# Nanobody mutations against a leucine-rich repeat protein

The target was a leucine-rich repeat-containing protein from *Candidatus* Electronema aureum.

Target sequence: MSKEEALRRIKEAAETGATELNLDFQKLTELPLELFQLTNLTCLALVHNHLTSLPPEIVQLTNLRELWLYGNPLTSPPIEIAYKGIKAIREYFAAAKEGTKE

Starting nanobody, numbered sequentially along the chain: QVQLVESGGGLVQAGGSLRLSCAASGRTFSLTGMGWFRQAPGKEREFVAAILLRIGNTYYADSVKGRFTISRDNAKNTVYLQMNSLKPEDTAVYYCAALVGGGDAWSPKFMNYWGQGTQVTVSS

The two are predicted to dock like this:
Amino acid sequence: MSKEEALRRIKEAAETGATELNLDFQKLTELPLELFQLTNLTCLALVHNHLTSLPPEIVQLTNLRELWLYGNPLTSPPIEIAYKGIKAIREYFAAAKEGTKE
Amino acid sequence: QVQLVESGGGLVQAGGSLRLSCAASGRTFSLTGMGWFRQAPGKEREFVAAILLRIGNTYYADSVKGRFTISRDNAKNTVYLQMNSLKPEDTAVYYCAALVGGGDAWSPKFMNYWGQGTQVTVSS
């Protein structure tokens, strides 16, 4: 149900070139892959979902300036990093990639 | 860098209403979220309500849903808390708080800026 609504909103955002996307309260346990094609997004709200981790693909949203994550059971990135926003999240993934690129 | 000034607190009888205001000044262009916390005597400061300044989404603590409404006036960098159907348990100092960046830190330790607080007292 809520995954289907999330996909509908993502499709609509792609069709309209939206810069803001609200996926609050969608009961998501993972982010749909289609989300990472929305390269025009500057603001993404994911409040009160069931996400335990953010995939590294989130950094593909290079125009993203605001990422709202309140109410998710995040463990990766650590919650102290995730709560600081997308800049800190990008730094987290950049540091992890540097440590593993060999 | 950002200053937050609350107003609108006071004494009101149970069932009454108050409207709190929080004016932000200084480097306000960096703010992404604003909200309200409250602290009753002997208790920890707790989340009340928040608004995302760009996308407009609002969030509320369960204890205030349906009674409180957060809103904004972006032209004045001012956020409001309309408090209806007030109860004695709403008695607290209410603090405006603000965030930069887009994370989620509606706990007190992650807020970037705080106002000095305004007292709300609800008599029975």

Every structure and every effect on binding described here was predicted computationally, and none was measured.

## Round 1: leucine 52 to valine, isoleucine 55 to valine, glycine 102 to tyrosine

This combination ranked far worse than the starting nanobody, which remained the parent sequence. In CDR2, Leu52 had packed against the target's Trp68, and Ile55 against its Glu20, Asn22 and Cys43. Gly102, in CDR3, had only grazed the target around Glu66 and Trp68. The variant could not be placed reliably on the target. The shorter valines may have left gaps, or the tyrosine may have been too bulky.

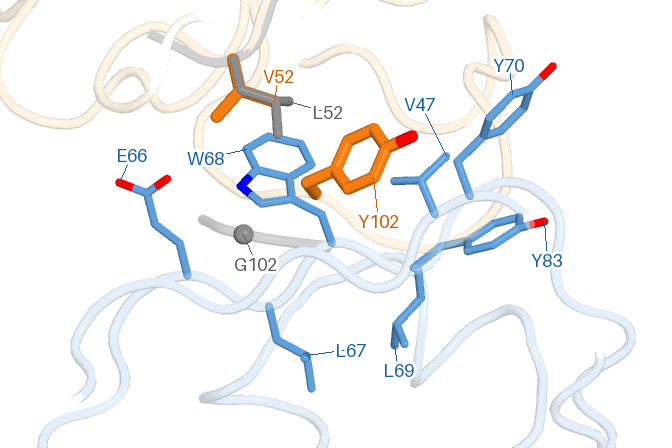
Leucine 52 to valine and glycine 102 to tyrosine, overlaid on the parent's pose near target Glu66 and Trp68, with old side chains gray, new ones orange and target residues blue. These views use one predicted model apiece and draw its polar contacts as dashes; the text goes by what most predictions agree on, which may be fewer bonds.

## Round 2: glycine 102 to threonine, aspartate 104 to asparagine, phenylalanine 110 to tyrosine

These CDR3 mutations outperformed the parent sequence by a wide margin in silico and were all carried forward. Unlike the glycine, Thr102 packed against the target's Glu66 and Trp68 and hydrogen-bonded to the backbone of its Leu67. Binder Ala105 also came to rest on target Tyr70.

The other mutated positions lost contact. Asp104 had packed on target Leu69, Tyr70 and Tyr83 and shared a backbone hydrogen bond with Tyr83, whereas Asn104 only brushed the surface. Tyr110 did not keep the phenylalanine's packing on Tyr83. A small side chain able both to pack and to hydrogen-bond plausibly suited position 102, although its contribution was not isolated.

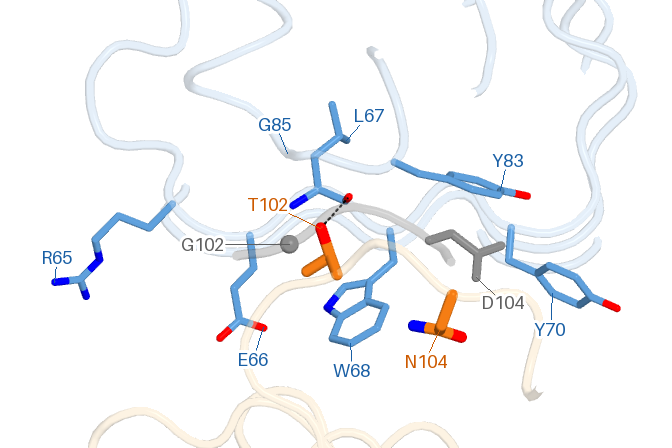
Glycine 102 to threonine and aspartate 104 to asparagine, with target Glu66, Leu67, Trp68, Tyr70 and Tyr83.

## Round 3: leucine 52 to arginine, tyrosine 59 to glutamine, alanine 105 to glycine

The calculation strongly disfavored this set, and the parent sequence was kept. Binder Tyr59, just past the CDR2 turn, had hydrogen-bonded to target Asp24 and packed on Asp24 and Val47. Glutamine removed its ring, arginine put a charge where Leu52 had met target Trp68, and glycine deleted the methyl group of Ala105 beside target Tyr70. No dependable complex emerged, perhaps because so much nonpolar packing was disturbed at once.

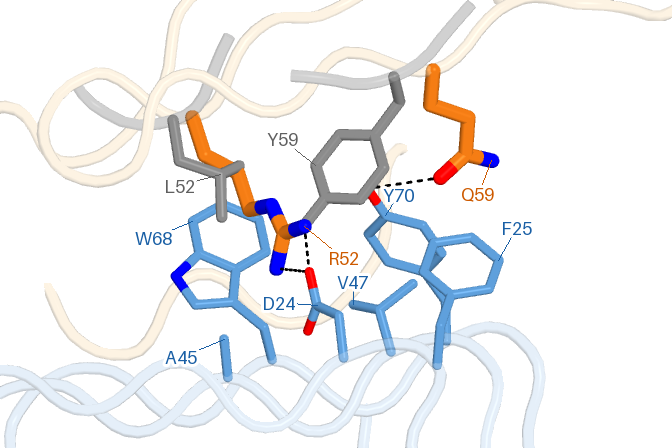
Leucine 52 to arginine and tyrosine 59 to glutamine, with target Asp24, Val47 and Trp68.

## Round 4: threonine 32 to asparagine, asparagine 57 to serine, glycine 103 to serine

The variant underperformed the parent sequence in silico and was dropped. In CDR1, Asn32 packed on target Glu66 and Trp68 as the threonine had. In CDR2, Ser57 preserved the asparagine's hydrogen bonds to target Asn22 and Asp24, while nearby Ile55 traded target Leu21 for Ala45.

The clearer losses lay in CDR3. Gly103 had shared a backbone hydrogen bond with target Tyr83, but Ser103 made only glancing contact, and binder Thr102 lost its bond to target Leu67. The loop may have needed glycine's freedom to bring its backbone close, though the other mutations could also have contributed.

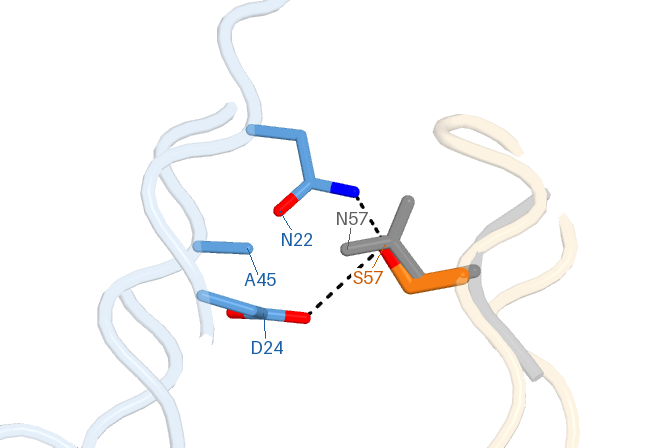
Asparagine 57 to serine, with target Asn22, Asp24 and Ala45.

## Round 5: leucine 52 to tyrosine

This CDR2 mutation was predicted to be highly deleterious and was discarded. Leucine had packed against the target's Trp68, and with tyrosine there was no credible binding pose. Aromatic rings often pair well with tryptophan, so the result suggested that this site depended on leucine's size and shape.

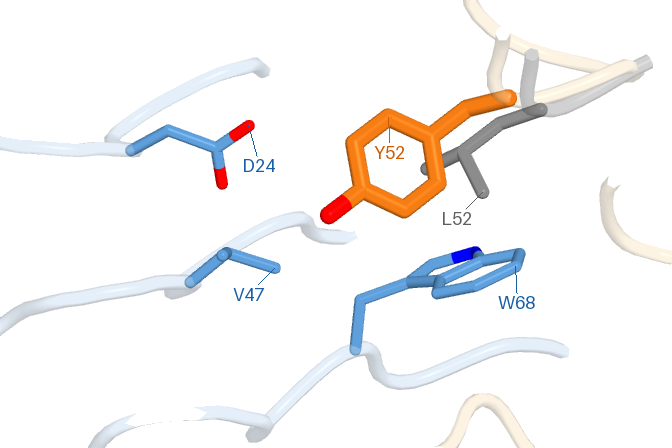
Leucine 52 to tyrosine, with target Asp24, Val47 and Trp68.

## Round 6: tyrosine 59 to valine

Valine ranked far worse than the parent's tyrosine, which was retained. The complex became too uncertain to read contacts from. Valine has no hydroxyl to offer the target's Asp24 and much less reach toward its Val47, so both the polar and the packing roles of Tyr59 were probably lost.

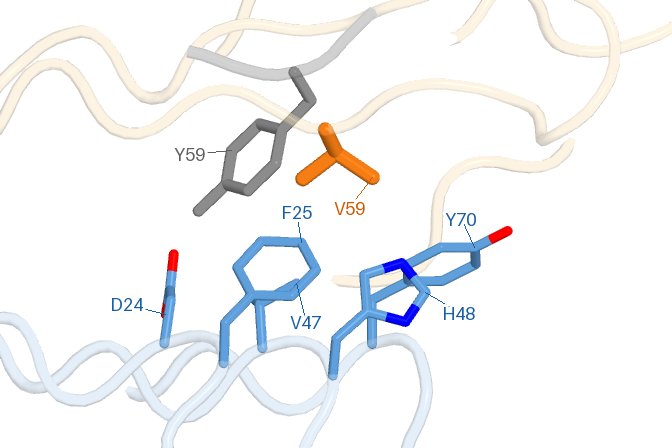
Tyrosine 59 to valine, with target Asp24, Phe25, Val47 and Tyr70.

## Round 7: arginine 54 to tyrosine, isoleucine 55 to valine, tyrosine 59 to isoleucine, glycine 101 to leucine

Together these mutations were heavily disfavored by the calculation, and none was kept. In the parent sequence, Arg54 lay against target Glu66, Ile55 covered target Glu20, Leu21, Asn22 and Cys43, and Gly101 in CDR3 skimmed target Trp68. The variant had no well-defined placement. Isoleucine 59 resembled the valine of round 6 in lacking both ring and hydroxyl, which might alone have accounted for the result.

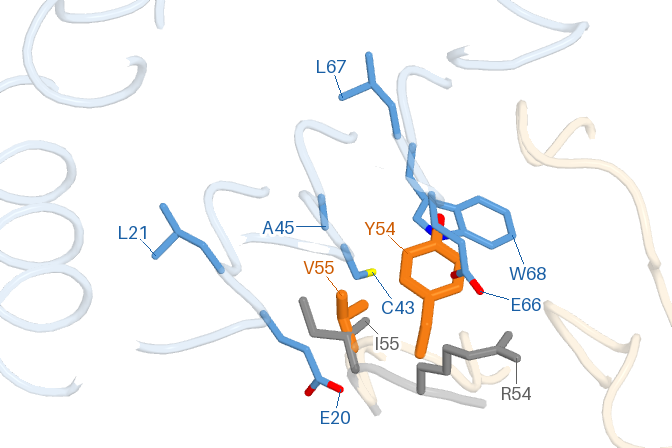
Arginine 54 to tyrosine and isoleucine 55 to valine, overlaid on the parent's pose near target Glu20, Cys43 and Glu66.

## Round 8: tyrosine 59 to phenylalanine, glycine 101 to isoleucine, threonine 102 to glutamine, asparagine 104 to glutamine

This design fell far below the parent sequence in silico and was set aside. Phenylalanine kept the ring at position 59 but could not supply a side-chain hydrogen bond to target Asp24. The CDR3 mutations all added bulk near target Trp68, where Thr102 had packed and Gly101 and Asn104 had made light contact. With no reliable pose, the missing hydroxyl could not be distinguished from crowding in the loop.

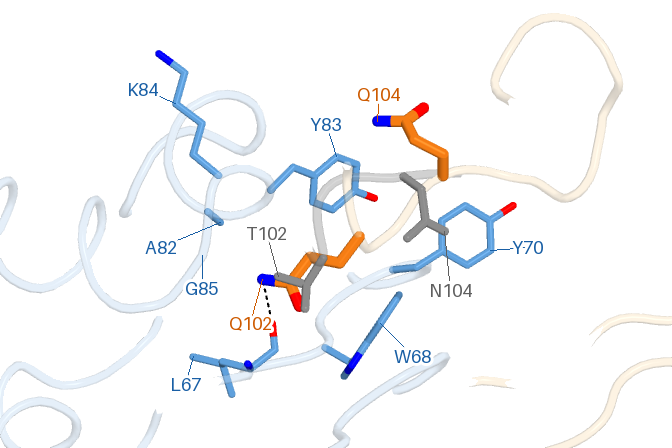
Threonine 102 to glutamine and asparagine 104 to glutamine, with target Leu67, Trp68, Tyr70 and Tyr83.

## Round 9: asparagine 57 to tyrosine, threonine 102 to leucine, glycine 103 to glutamate

The prediction was strongly deleterious, leaving the parent sequence unchanged. Each replaced residue had hydrogen-bonded to the target: Asn57 to Asn22 and Asp24, Thr102 to the Leu67 backbone, and Gly103 to the Tyr83 backbone. No trustworthy complex was obtained. Larger side chains may have held these closely approaching groups apart.

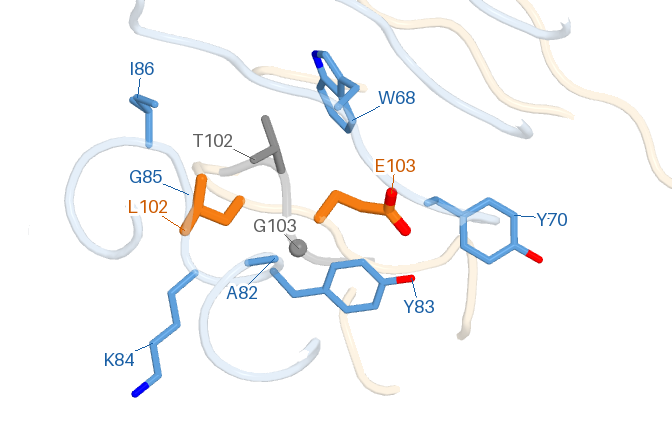
Threonine 102 to leucine and glycine 103 to glutamate, overlaid on the parent's pose near target Trp68, Tyr70 and Tyr83.

## Round 10: leucine 52 to asparagine, threonine 102 to glutamine, asparagine 104 to leucine

These mutations ranked much worse and were not adopted. Leu52 and Thr102 had both packed on target Trp68, and their replacements offered polar amides to its largely nonpolar ring. Leucine 104 put a hydrophobic group where asparagine had brushed target Tyr70 and Tyr83. The pose was unresolved, so poorer packing around Trp68 remained only a possible cause.

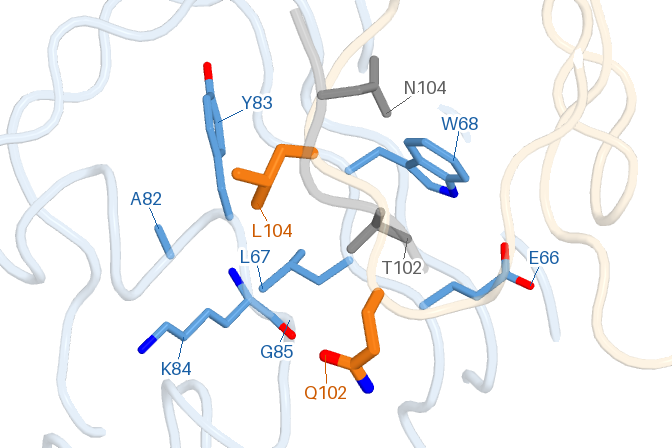
Threonine 102 to glutamine and asparagine 104 to leucine, overlaid on the parent's pose near target Glu66, Trp68 and Tyr83.

## Round 11: leucine 52 to proline

Proline underperformed severely in silico, and leucine stayed. The variant gave no convincing pose in which to check the packing on target Trp68. Proline is nonpolar, but it is short, restricts the backbone and lacks an amide hydrogen, so it may have distorted CDR2 as well as fitting poorly.

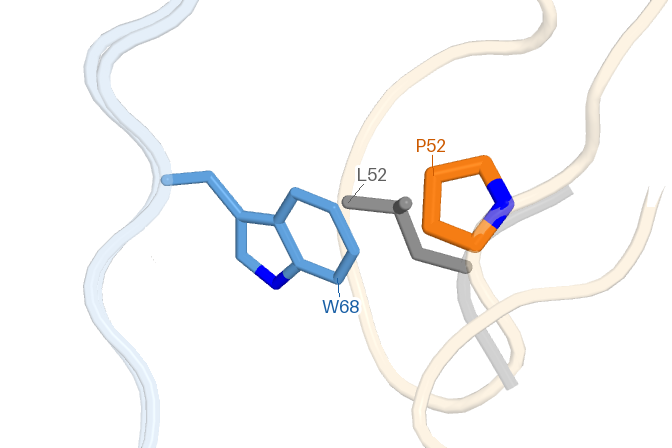
Leucine 52 to proline, with target Trp68.

## Round 12: threonine 32 to phenylalanine, leucine 52 to phenylalanine, isoleucine 55 to valine, alanine 105 to leucine

The calculation disfavored this set by a large margin, and it was abandoned. Bulky hydrophobic residues replaced Thr32 and Leu52, both against target Trp68, and Ala105, against target Tyr70. Valine shortened the side chain covering target Cys43 and its neighbors. No reliable arrangement was found. Overcrowding at Trp68 would have been consistent with the tyrosine in round 5.

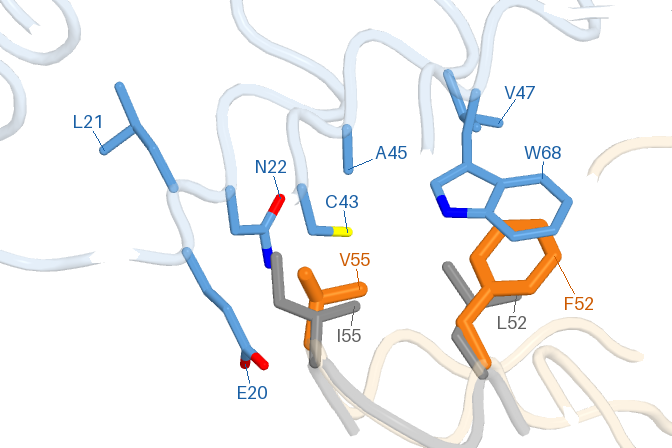
Isoleucine 55 to valine and leucine 52 to phenylalanine, with target Glu20, Cys43 and Trp68.

## Round 13: tryptophan 106 to arginine

This CDR3 mutation was predicted to be beneficial, and the variant became the parent sequence. Arg106 packed on target Tyr70, as the tryptophan had. Elsewhere in the loop, Gly103 gained backbone hydrogen bonds with target Leu69 and Tyr70, and Asn104 settled against Tyr70. Binder Thr102 lost its packing on target Glu66 and Trp68 and its bond to Leu67.

Arginine's flat, charged tip can lie against an aromatic ring, and its flexible chain may have let the loop seat differently. The gain belonged to this mutation, although the mixed contact changes did not fully explain it.

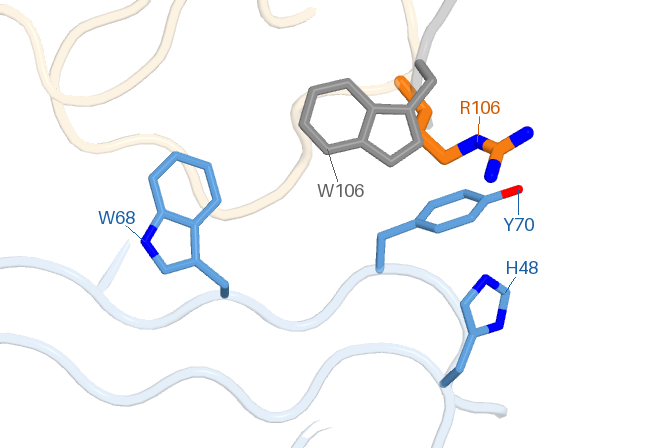
Tryptophan 106 to arginine, with target His48, Trp68 and Tyr70.

## Round 14: phenylalanine 29 to aspartate, arginine 54 to serine, asparagine 104 to aspartate, alanine 105 to valine

The combination outperformed the parent sequence in silico and replaced it. Arg54 had packed on target Glu20, whereas the compact Ser54 hydrogen-bonded to target Glu66. Val105 packed on target Trp68 and Tyr70, where alanine had by then only grazed Trp68. Asp104 restored the starting residue and kept the packing on target Tyr70 and Tyr83. Position 29, in CDR1, made no consistent target contact before or after.

Binder Asn57, Tyr59 and Thr102 gained packing on target Asn22, Tyr70 and Glu66, respectively, while Gly103 lost its backbone bonds. The serine's hydrogen bond and the valine's added nonpolar surface were plausible contributors, but neither was tested alone.

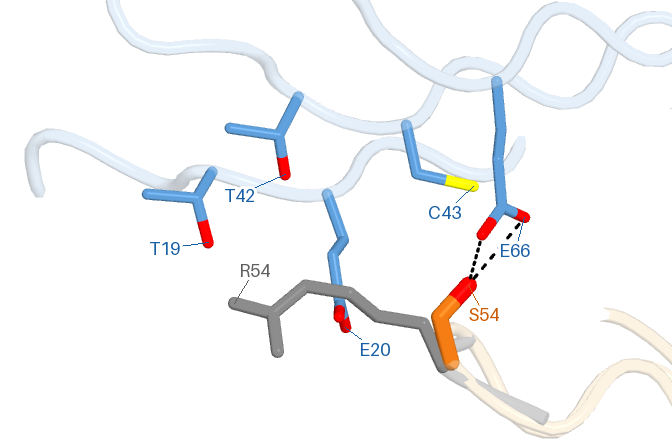
Arginine 54 to serine, with target Glu20, Thr42 and Glu66.

## Round 15: threonine 32 to asparagine, leucine 52 to asparagine, isoleucine 55 to tyrosine

Compared with the new parent sequence, this variant ranked far worse and went no further. Asparagines replaced Thr32 and Leu52 beside target Trp68, and a large ring replaced Ile55 on the target patch around Cys43. Its placement was uncertain. Since Asn32 had kept its packing in round 4, the CDR2 mutations were the likelier causes.

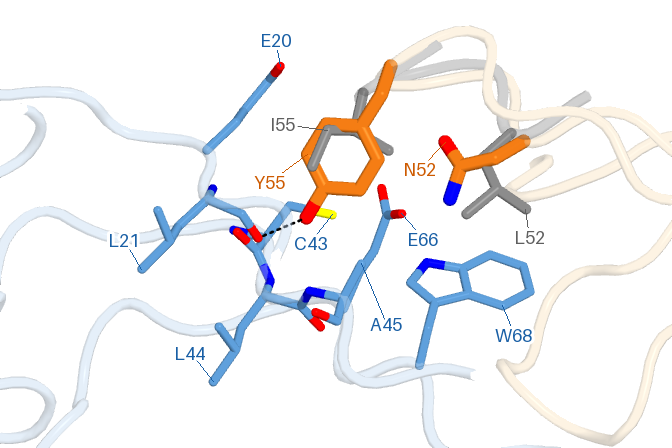
Isoleucine 55 to tyrosine and leucine 52 to asparagine, with target Glu20, Cys43 and Trp68.

## Round 16: asparagine 57 to lysine

Lysine was strongly disfavored by the calculation, so asparagine was retained. Asn57 had hydrogen-bonded to target Asn22 and Asp24 and packed on Asn22. Although a positive charge might seem to suit Asp24, no dependable pose remained. Serine had preserved these bonds in round 4, suggesting that the site called for a short polar side chain and that lysine was too long.

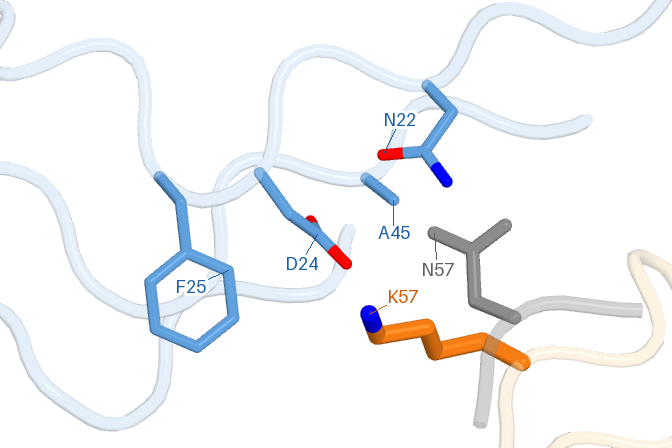
Asparagine 57 to lysine, with target Asn22, Asp24 and Phe25.

## The final design and the target's preferences

The round 14 design was the best overall and ranked far better than the start, with a confidently predicted interface. It differed from the starting nanobody by Asp29, Ser54, Thr102, Val105, Arg106 and Tyr110.

Final sequence: QVQLVESGGGLVQAGGSLRLSCAASGRTDSLTGMGWFRQAPGKEREFVAAILLSIGNTYYADSVKGRFTISRDNAKNTVYLQMNSLKPEDTAVYYCAALVGTGDVRSPKYMNYWGQGTQVTVSS

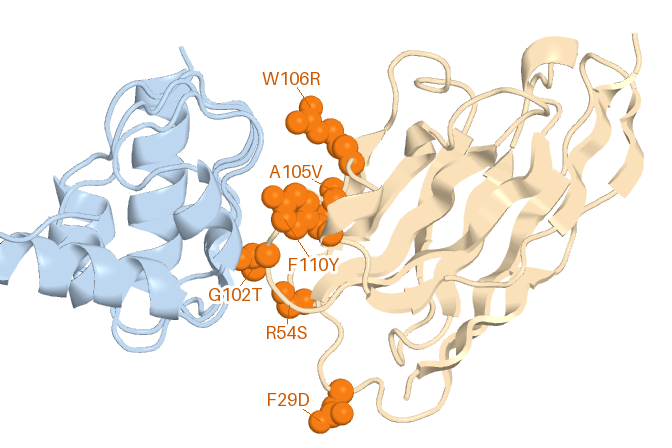
The final complex, with the target pale blue, the binder pale orange and side chains that differ from the start as orange spheres.

The predictions favored surrounding the target's Trp68 with small or medium side chains, supplied by binder Thr32, Leu52, Leu99, Thr102 and Val105. Thr102 also hydrogen-bonded to the target's Leu67 backbone in the final model. Arginine was preferred to tryptophan at binder position 106, against target Tyr70, while Asp104 and Tyr110 packed on target Tyr83.

In CDR2, the favored design set Ser54 against target Glu66 and Ile55 over target Glu20, Leu21, Asn22 and Cys43. It met target Asn22 and Asp24 with the short, polar Asn57, and used Tyr59 both to hydrogen-bond to Asp24 and to pack on target Phe25, Val47 and Tyr70.

The clearest things to avoid were the mutations predicted to be deleterious on their own: tyrosine or proline at binder position 52, lysine at 57 and valine at 59. Replacing Ile55 or Gly103, or placing large side chains at 101 or 102, was also disfavored, but only in combinations, so those preferences were less certain.